Tuning a nanobody against ribosomal protein L7Ae

The starting design is a nanobody that sits against a strand and the C-terminal helix of its target, ribosomal protein L7Ae/L30e/S12e/Gadd45 from Thermohalobacteraceae. Every structure and binding effect described here is computed, not measured.

The target sequence, possibly one domain of the protein, is: MKRIYSMLGLGRKAGFIETGGTACELSIKKKKCNLLIIAINASQNTKDKFMSLCKRYKIKYILFGDKELLGKSTGKESISIIAITDKQFTESLIKKLST

The starting nanobody is: EVQLQASGGGLVQAGGSLRLSCAASGRTSSNNENAWFRQAPGKEREFVTAIIPKDGTTSYTDSVKGRFTISRDNAKNTVYLEMNSLKPEDTAVYYCATGVVINGRISTSESDYAYWGQGTQVTVSS

A model of the two together, with the target as the first chain:
């Protein structure tokens, strides 16, 4: 858990992630998103919207983390949705999530 | 890191049974899915079955339904494959694998599993 939040902080600094609903939605539609992270405690409306978008545009998603911790790790107060836009970073992140 | 050790393979007569085990050592995540794949000589590796331990969801390829059962002992970090009514066409190297649950469902694609055991040989004679 803690390692994933640290990786997300590094990804933000490197410019590999988008946060916020509008930016993430655009990332999905433009096929720049390689993986979407949806906070486990995101609202059902947020989950429904982004799961549907991911299905429509064939973008992979995971349910991971807490809004407050995702926000803290990426320099925000609270974040429900994170789009990962770097392919190599996505592969590294999925590998860490699988442990 | 996680390391997977598959065991329990062997030679068995058609109609027989085997139990495969896949022990995980190292750090594991509660959001993982666990799968068995198999590869017969000269063929591509194919999905056999998987389980999402968090909710007990399972999936089986059609050719093993009713004969194979996947289960998990969370306390031992071990996944089991009970194989009954074995057929010569079940002969293969069996691989266990683990990955994060993607899209809220079991994946049958090898590329969605990040960690793999070395495999255990199952040979079913007629």
């Amino acid at each position: 858990m803690k390692r994933i939040y640290s990786m997300l902080g590094l990804g933000r600094k490197a410019g590999f992630i988008e946060t916020g609903g509008t930016a993430c939605e655009l990332s999905i539609k433009k096929k720049k998103c390689n993986l979407l992270i949806i906070a486990i405690n995101a609202s059902q409306n947020t989950k429904d919207k982004f799961m549907s978008l991911c299905k429509r545009y064939k973008i992979k998603y995971i349910l991971f983390g807490d809004k407050e911790l995702l926000g803290k790790s990426t320099g925000k107060e609270s974040i429900s949705i994170i789009a990962i836009t770097d392919k190599q970073f996505t592969e590294s992140l999925i590998k860490k999530l699988s442990t | 890191e996680v390391q997977l050790q598959a065991s329990g393979g062997g030679l068995v007569q058609a109609g027989g049974s085997l139990r495969l085990s896949c022990a995980a050592s190292g750090r594991t995540s509660s959001n993982n899915e666990n799968a068995w794949f198999r590869q017969a000589p000269g063929k591509e590796r194919e999905f056999v079955t998987a389980i999402i331990p968090k909710d007990g969801t399972t999936s089986y390829t059609d050719s093993v339904k009713g004969r194979f059962t996947i289960s998990r002992d969370n306390a031992k970090n071990t996944v089991y494959l009970e194989m009954n009514s074995l057929k010569p066409e079940d002969t293969a190297v069996y691989y266990c694998a683990t990955g994060v649950v993607i899209n809220g469902r079991i994946s049958t694609s090898e590329s969605d599993y990040a960690y793999w055991g070395q495999g255990t040989q199952v040979t079913v004679s007629s």

Numbering runs sequentially along each chain, not by an antibody scheme. CDR3 supplies most of the interface. On the strand side, binder N103 hydrogen bonds with target Y61, while binder I102 rests against target K60 and binder D112 forms a salt bridge with that lysine. On the helix side, binder V100 meets target L97 and S98, and binder A114 and Y115 lie against target K95, with the tyrosine also covering S98 and T99. In CDR1, S29 makes a backbone hydrogen bond with target T99.

What does N31L+N103V do to this design? It is expected to hurt binding badly. Binder N31 only grazes target L63 and F64, but N103 makes several hydrogen bonds with target Y61, and the mutant has no reliable placement. Valine cannot supply asparagine's side-chain bond, a plausible cause, though the two mutations are not separated.

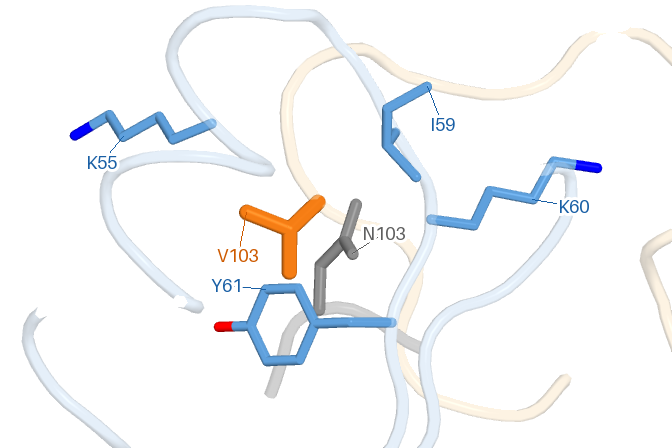
N103V is shown near target K55, I59, K60 and Y61, with the old side chain gray, the new one orange and target residues blue. Dashes in these pictures mark polar contacts in a single prediction; the text goes by what most predictions agree on, which may be fewer bonds.

How does G99I+N103P, both in CDR3, compare with the start? A large reduction in affinity is expected, and the binding mode becomes uncertain. Isoleucine adds bulk where glycine just brushes target S98. Proline restricts the backbone and has no amide hydrogen, which probably suits the pairing with target Y61 poorly.

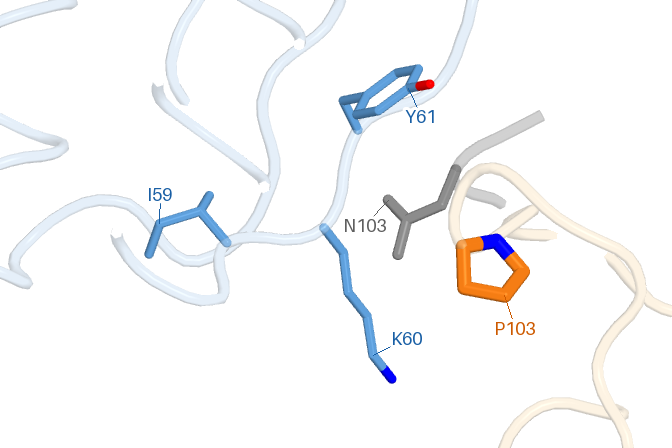
N103P, laid onto the earlier design's pose, is shown with target I59, K60 and Y61.

What about V100L+I102V, which adds one carbon and removes another? The pair is expected to reduce affinity. L100 keeps the backbone hydrogen bond to target S98 and reaches further, to I62 and I94, while V102 still rests on target K60. However, binder D112 loses its salt bridge to K60, and that loss may outweigh the added packing.

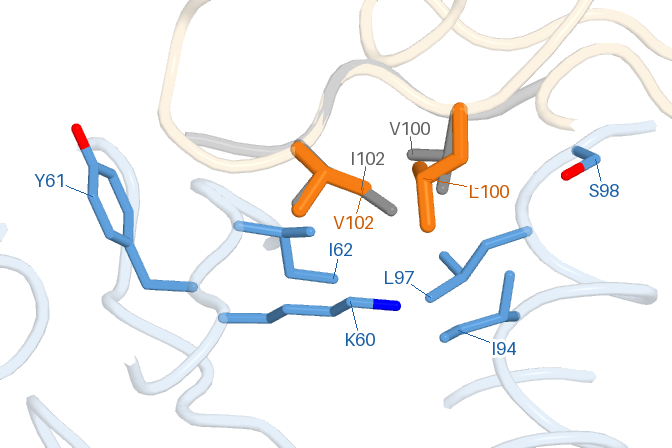
V100L+I102V is shown among target K60, Y61, I62, I94, L97 and S98.

Does I102V+Y115F help or hurt? It is expected to hurt, and no dependable complex emerges. Both side chains are trimmed, one beside target K60 and the other over target K95, S98 and T99. Sharing I102V with the previous round makes the valine a suspect, without proving it responsible.

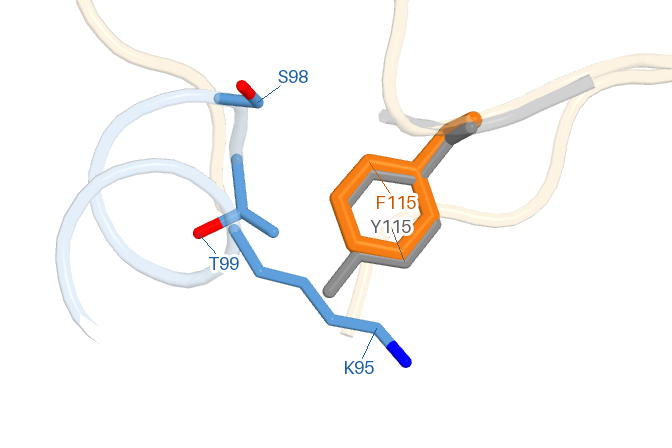
Y115F is shown beside target K95, S98 and T99.

What happens with N31F+G104M? Affinity is expected to fall. The original residues make only glancing contact, N31 with target L63 and F64, and G104 with target Y61. Larger hydrophobic side chains could in principle cover those surfaces, but the mutant finds no clear position, so the cause stays open.

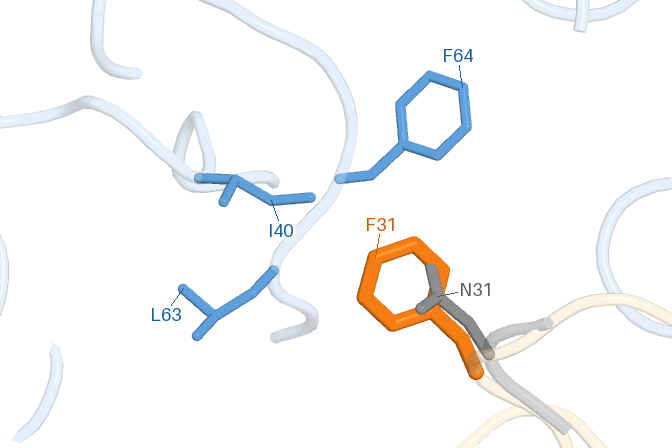
N31F is shown near target I40, L63 and F64.

How does N34D+I102L fare? It is expected to enhance affinity greatly, and it becomes the working design. Position 34 in CDR1 has no lasting target contact before or after. Leucine trades isoleucine's packing on target K60 for light touches across L35, K60, Y61, I62 and I94. Elsewhere, binder T28 gains a hydrogen bond to target T99, and V100 settles against target S98. The loops may be seated better, but the contacts do not explain so large a gain or show which mutation supplies it.

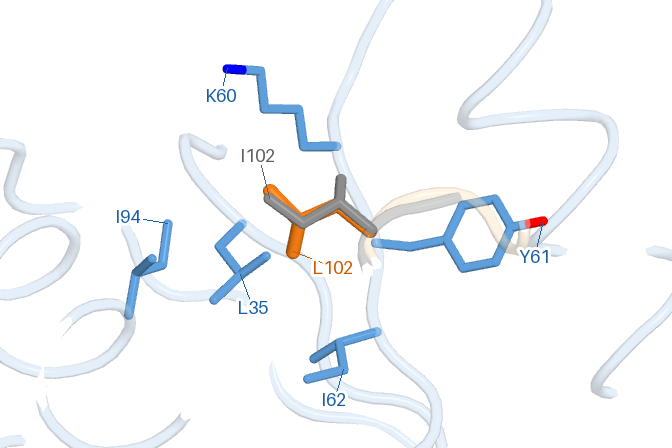
I102L is shown with target L35, K60, Y61, I62 and I94.

On this working design, what does N103F+Y115Q do? It is expected to hurt severely, leaving no trustworthy pose. In the working design, Y115 hydrogen bonds to the backbone of target K95 as well as covering the helix end. Glutamine gives up that broad ring, while phenylalanine at 103 gives up the amide that bonds to target Y61. Either loss could matter.

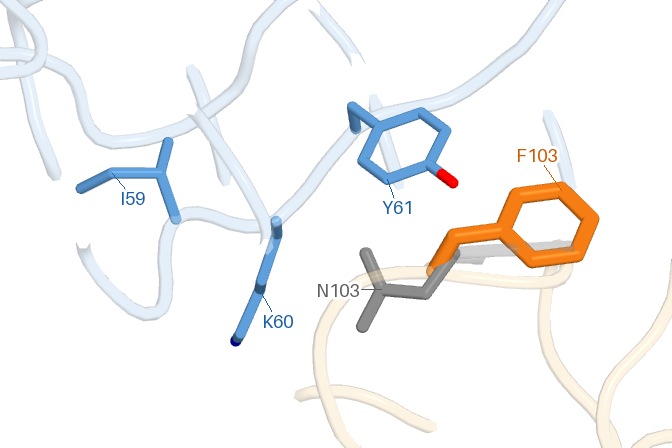
N103F is shown beside target I59, K60 and Y61.

And L102S+D112E? Expected affinity drops sharply, and the nanobody cannot be placed reliably. Serine puts a small polar group near the target's hydrophobic L35, I62 and I94. Glutamate keeps the charge that pairs with target K60, but its extra length may disturb the geometry.

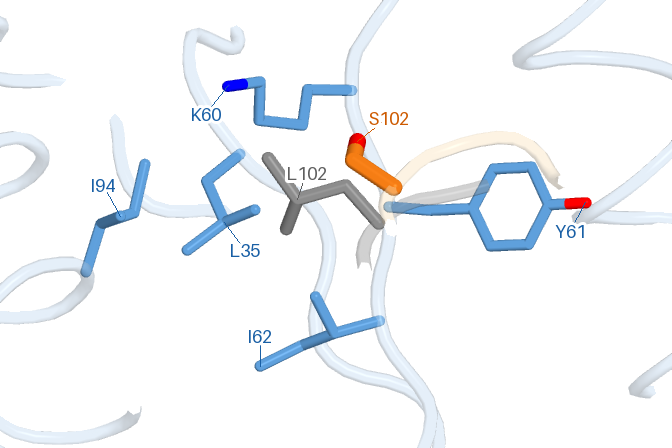
L102S is shown among target L35, K60, Y61, I62 and I94.

What comes of S29T+Y115R? These mutations are expected to do considerable harm, with no settled complex. S29 bonds to target T99 through its backbone, which threonine could also do. Arginine seems the likelier problem, since it replaces an aromatic ring with a positive charge beside target K95.

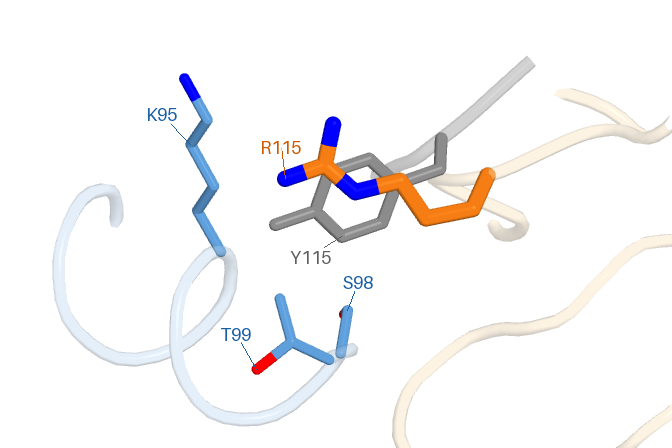
Y115R is shown near target K95, S98 and T99.

Where does V100L+N103E lead? It is expected to reduce affinity greatly, and the pose is unresolved. V100 in the working design lies against target I62, L97 and S98, a patch chemically compatible with leucine. Glutamate at 103 is longer than asparagine, charged and without a side-chain donor, so it probably fits the backbone of target Y61 less well.

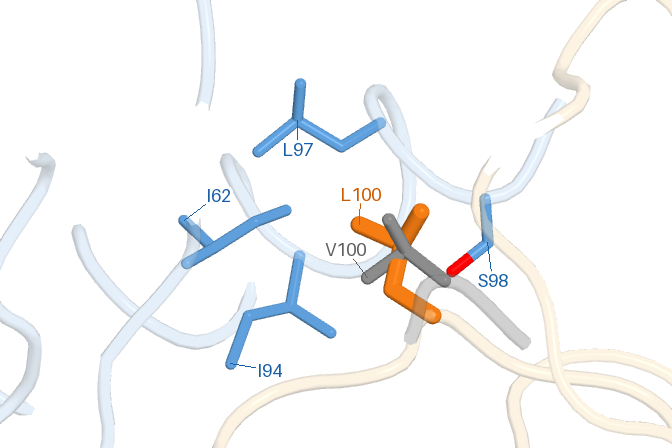
V100L is shown with target I62, I94, L97 and S98.

What is the effect of V100Y+A114V? It is expected to help, and both mutations join the working design. Y100 keeps valine's contacts with target I62, L97 and S98, including the backbone hydrogen bond. V114 presses against target K95 and S98, which alanine had only been skimming. Binder T28 loses its hydrogen bond to target T99, so fuller packing along the helix seems to more than compensate, though neither mutation can be credited alone.

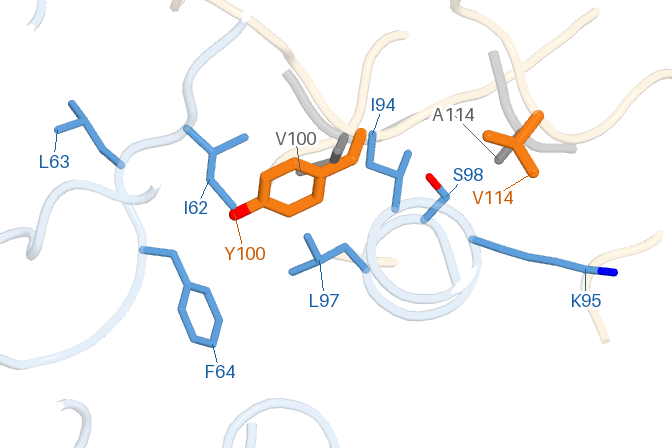
V100Y+A114V is shown among target I62, L63, F64, I94, K95, L97 and S98.

How does the design respond to G99K+Y115A? A steep loss of affinity is expected, and no convincing pose is found. Alanine removes the ring that covers target K95, S98 and T99. Lysine adds a long charged chain close to target S98, where there may be little room.

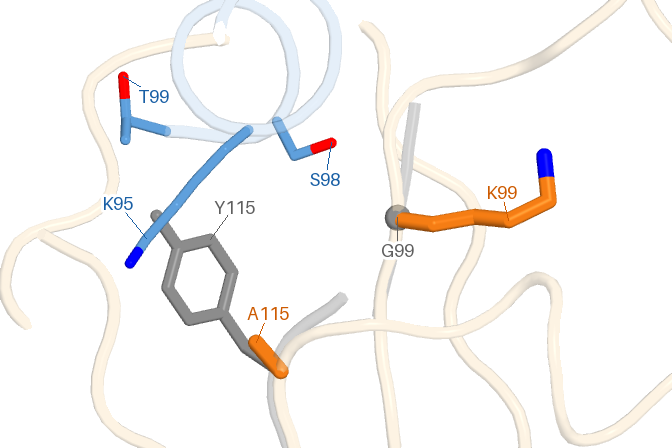
G99K+Y115A, laid onto the earlier design's pose, is shown with target K95, S98 and T99.

What about S29R+L102T? This is expected to hurt a great deal, and the binding mode is unclear. L102 now rests against target K60, and the shorter, more polar threonine would probably cover less of that lysine's carbon chain. Arginine might also crowd the backbone pairing between binder position 29 and target T99.

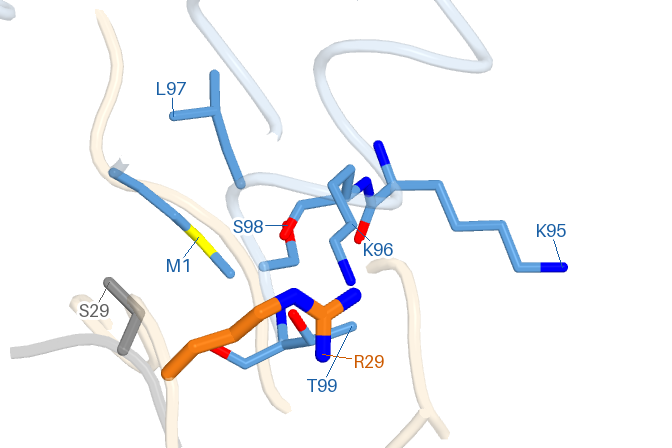
S29R, laid onto the earlier design's pose, is shown near target M1 and K95 through T99.

Which way does D112S+Y115S move the design? It is expected to reduce affinity substantially, with no reliable placement. One serine removes the charge that pairs with target K60, and the other removes the ring at the helix end, so both sides of the interface probably suffer.

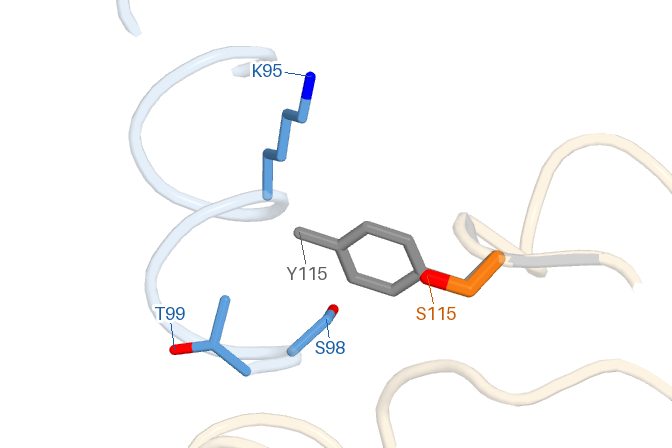
Y115S, laid onto the earlier design's pose, is shown beside target K95, S98 and T99.

What follows from the neighboring mutations L102V+N103Y? They are expected to hurt badly, and the complex is poorly defined. Valine shortens the side chain on target K60. Tyrosine might seem a natural partner for target Y61, but asparagine bonds to that residue's backbone, a job a bulky ring is unlikely to take over.

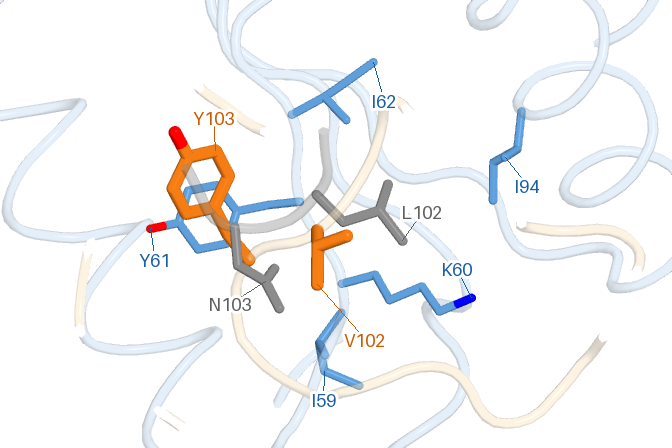
L102V+N103Y is shown with target I59, K60, Y61, I62 and I94.

And N103M+D112Q? Much weaker binding is expected, without a dependable pose. Methionine is flexible but has no amide to offer target Y61. Glutamine is polar but neutral, so it cannot keep the salt bridge with target K60.

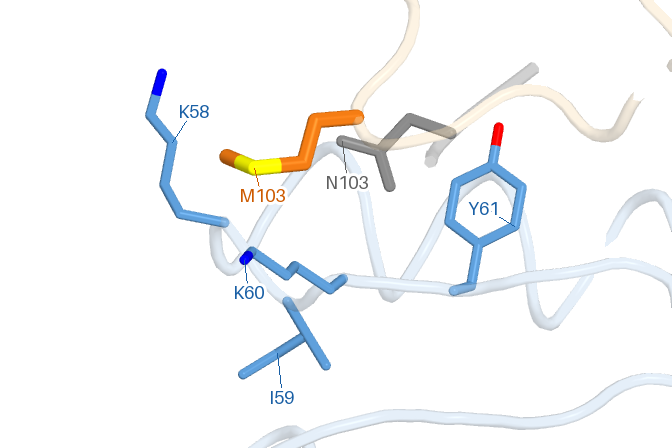
N103M is shown near target K58, I59, K60 and Y61.

How does T108S+Y115F turn out? It is expected to enhance affinity, and both mutations are carried forward. F115 loses the hydrogen bond to the backbone of target K95 yet still covers K95, S98 and T99, suggesting that the ring matters more than the hydroxyl. Position 108 in CDR3 makes no sustained target contact as either residue, so the contacts do not account for the gain. Y115F also appeared in an unfavorable pair with I102V on the starting design, a reminder that a pair's result need not apply to each member.

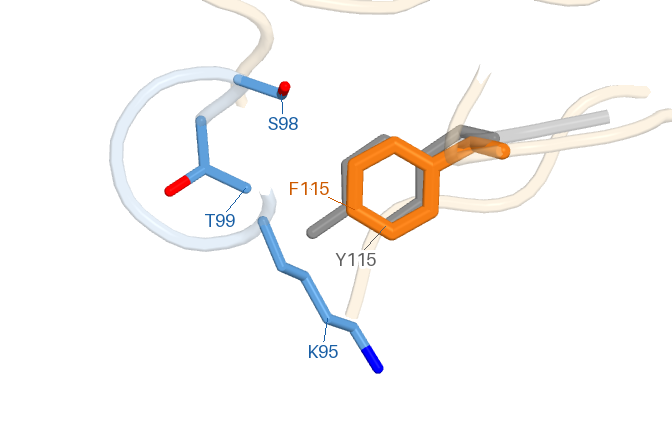
Y115F is shown with target K95, S98 and T99.

What does N103R+D112G do? It is expected to hurt severely, and the nanobody has no clear position. The asparagine that bonds to target Y61 becomes a positive residue near target K60, just as the acid that pairs with K60 disappears. Charge repulsion may add to the lost bonds.

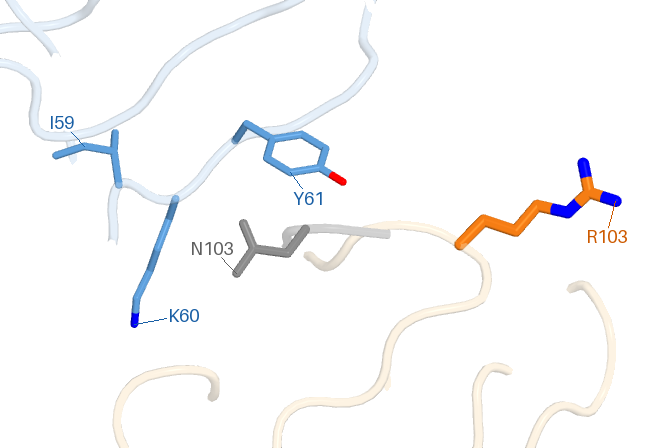
N103R, laid onto the earlier design's pose, is shown beside target I59, K60 and Y61.

What about R27T+T28N in CDR1? This pair is expected to reduce affinity. T27 lies against target T99 as arginine did, and N28 skims target S98 and T99 as threonine did. These unchanged contacts leave the decline unexplained.

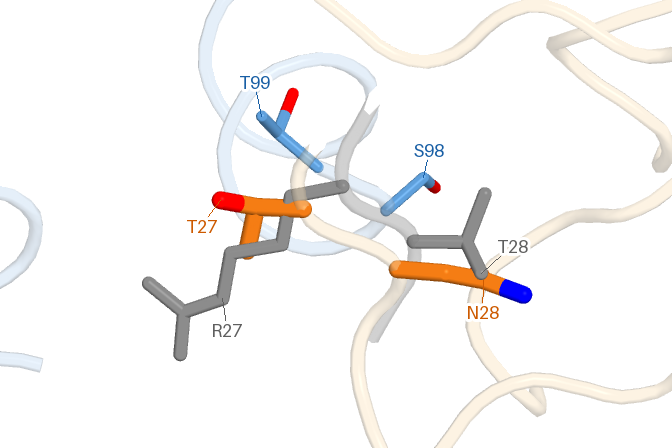
R27T+T28N is shown near target S98 and T99.

The best design overall carries N34D+V100Y+I102L+T108S+A114V+Y115F. It is expected to bind far better than the start, and its interface is modelled with confidence.

Its sequence is: EVQLQASGGGLVQAGGSLRLSCAASGRTSSNNEDAWFRQAPGKEREFVTAIIPKDGTTSYTDSVKGRFTISRDNAKNTVYLEMNSLKPEDTAVYYCATGYVLNGRISSSESDYVFWGQGTQVTVSS

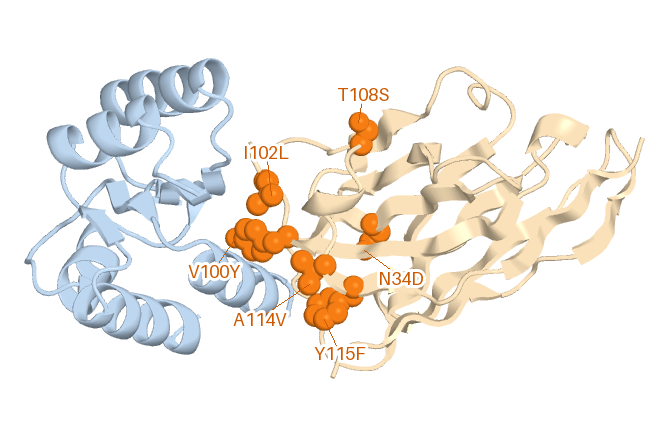
The whole final complex is shown with the target pale blue, the binder pale orange and side chains that differ from the start as orange spheres.

The predictions favor a binder that holds both the target's strand and its helix end. At the strand, they favor asparagine at binder position 103 to hydrogen bond with target Y61, aspartate at 112 to pair with target K60, and leucine at 102. At the helix, they favor tyrosine at 100 against target I62, L97 and S98, valine at 114 against target K95, and an aromatic ring at 115 over target K95, S98 and T99. CDR1 completes the grip, with S29 and N32 hydrogen bonding to the target backbone around L97 and S98, and R27 resting on target T99.

The predictions argue against replacing binder N103 or D112, shrinking 102, removing the ring at 115 or enlarging G99. Because the mutations came in pairs, the firmest lessons are those that recur with different partners: keep the asparagine, the salt bridge and the ring.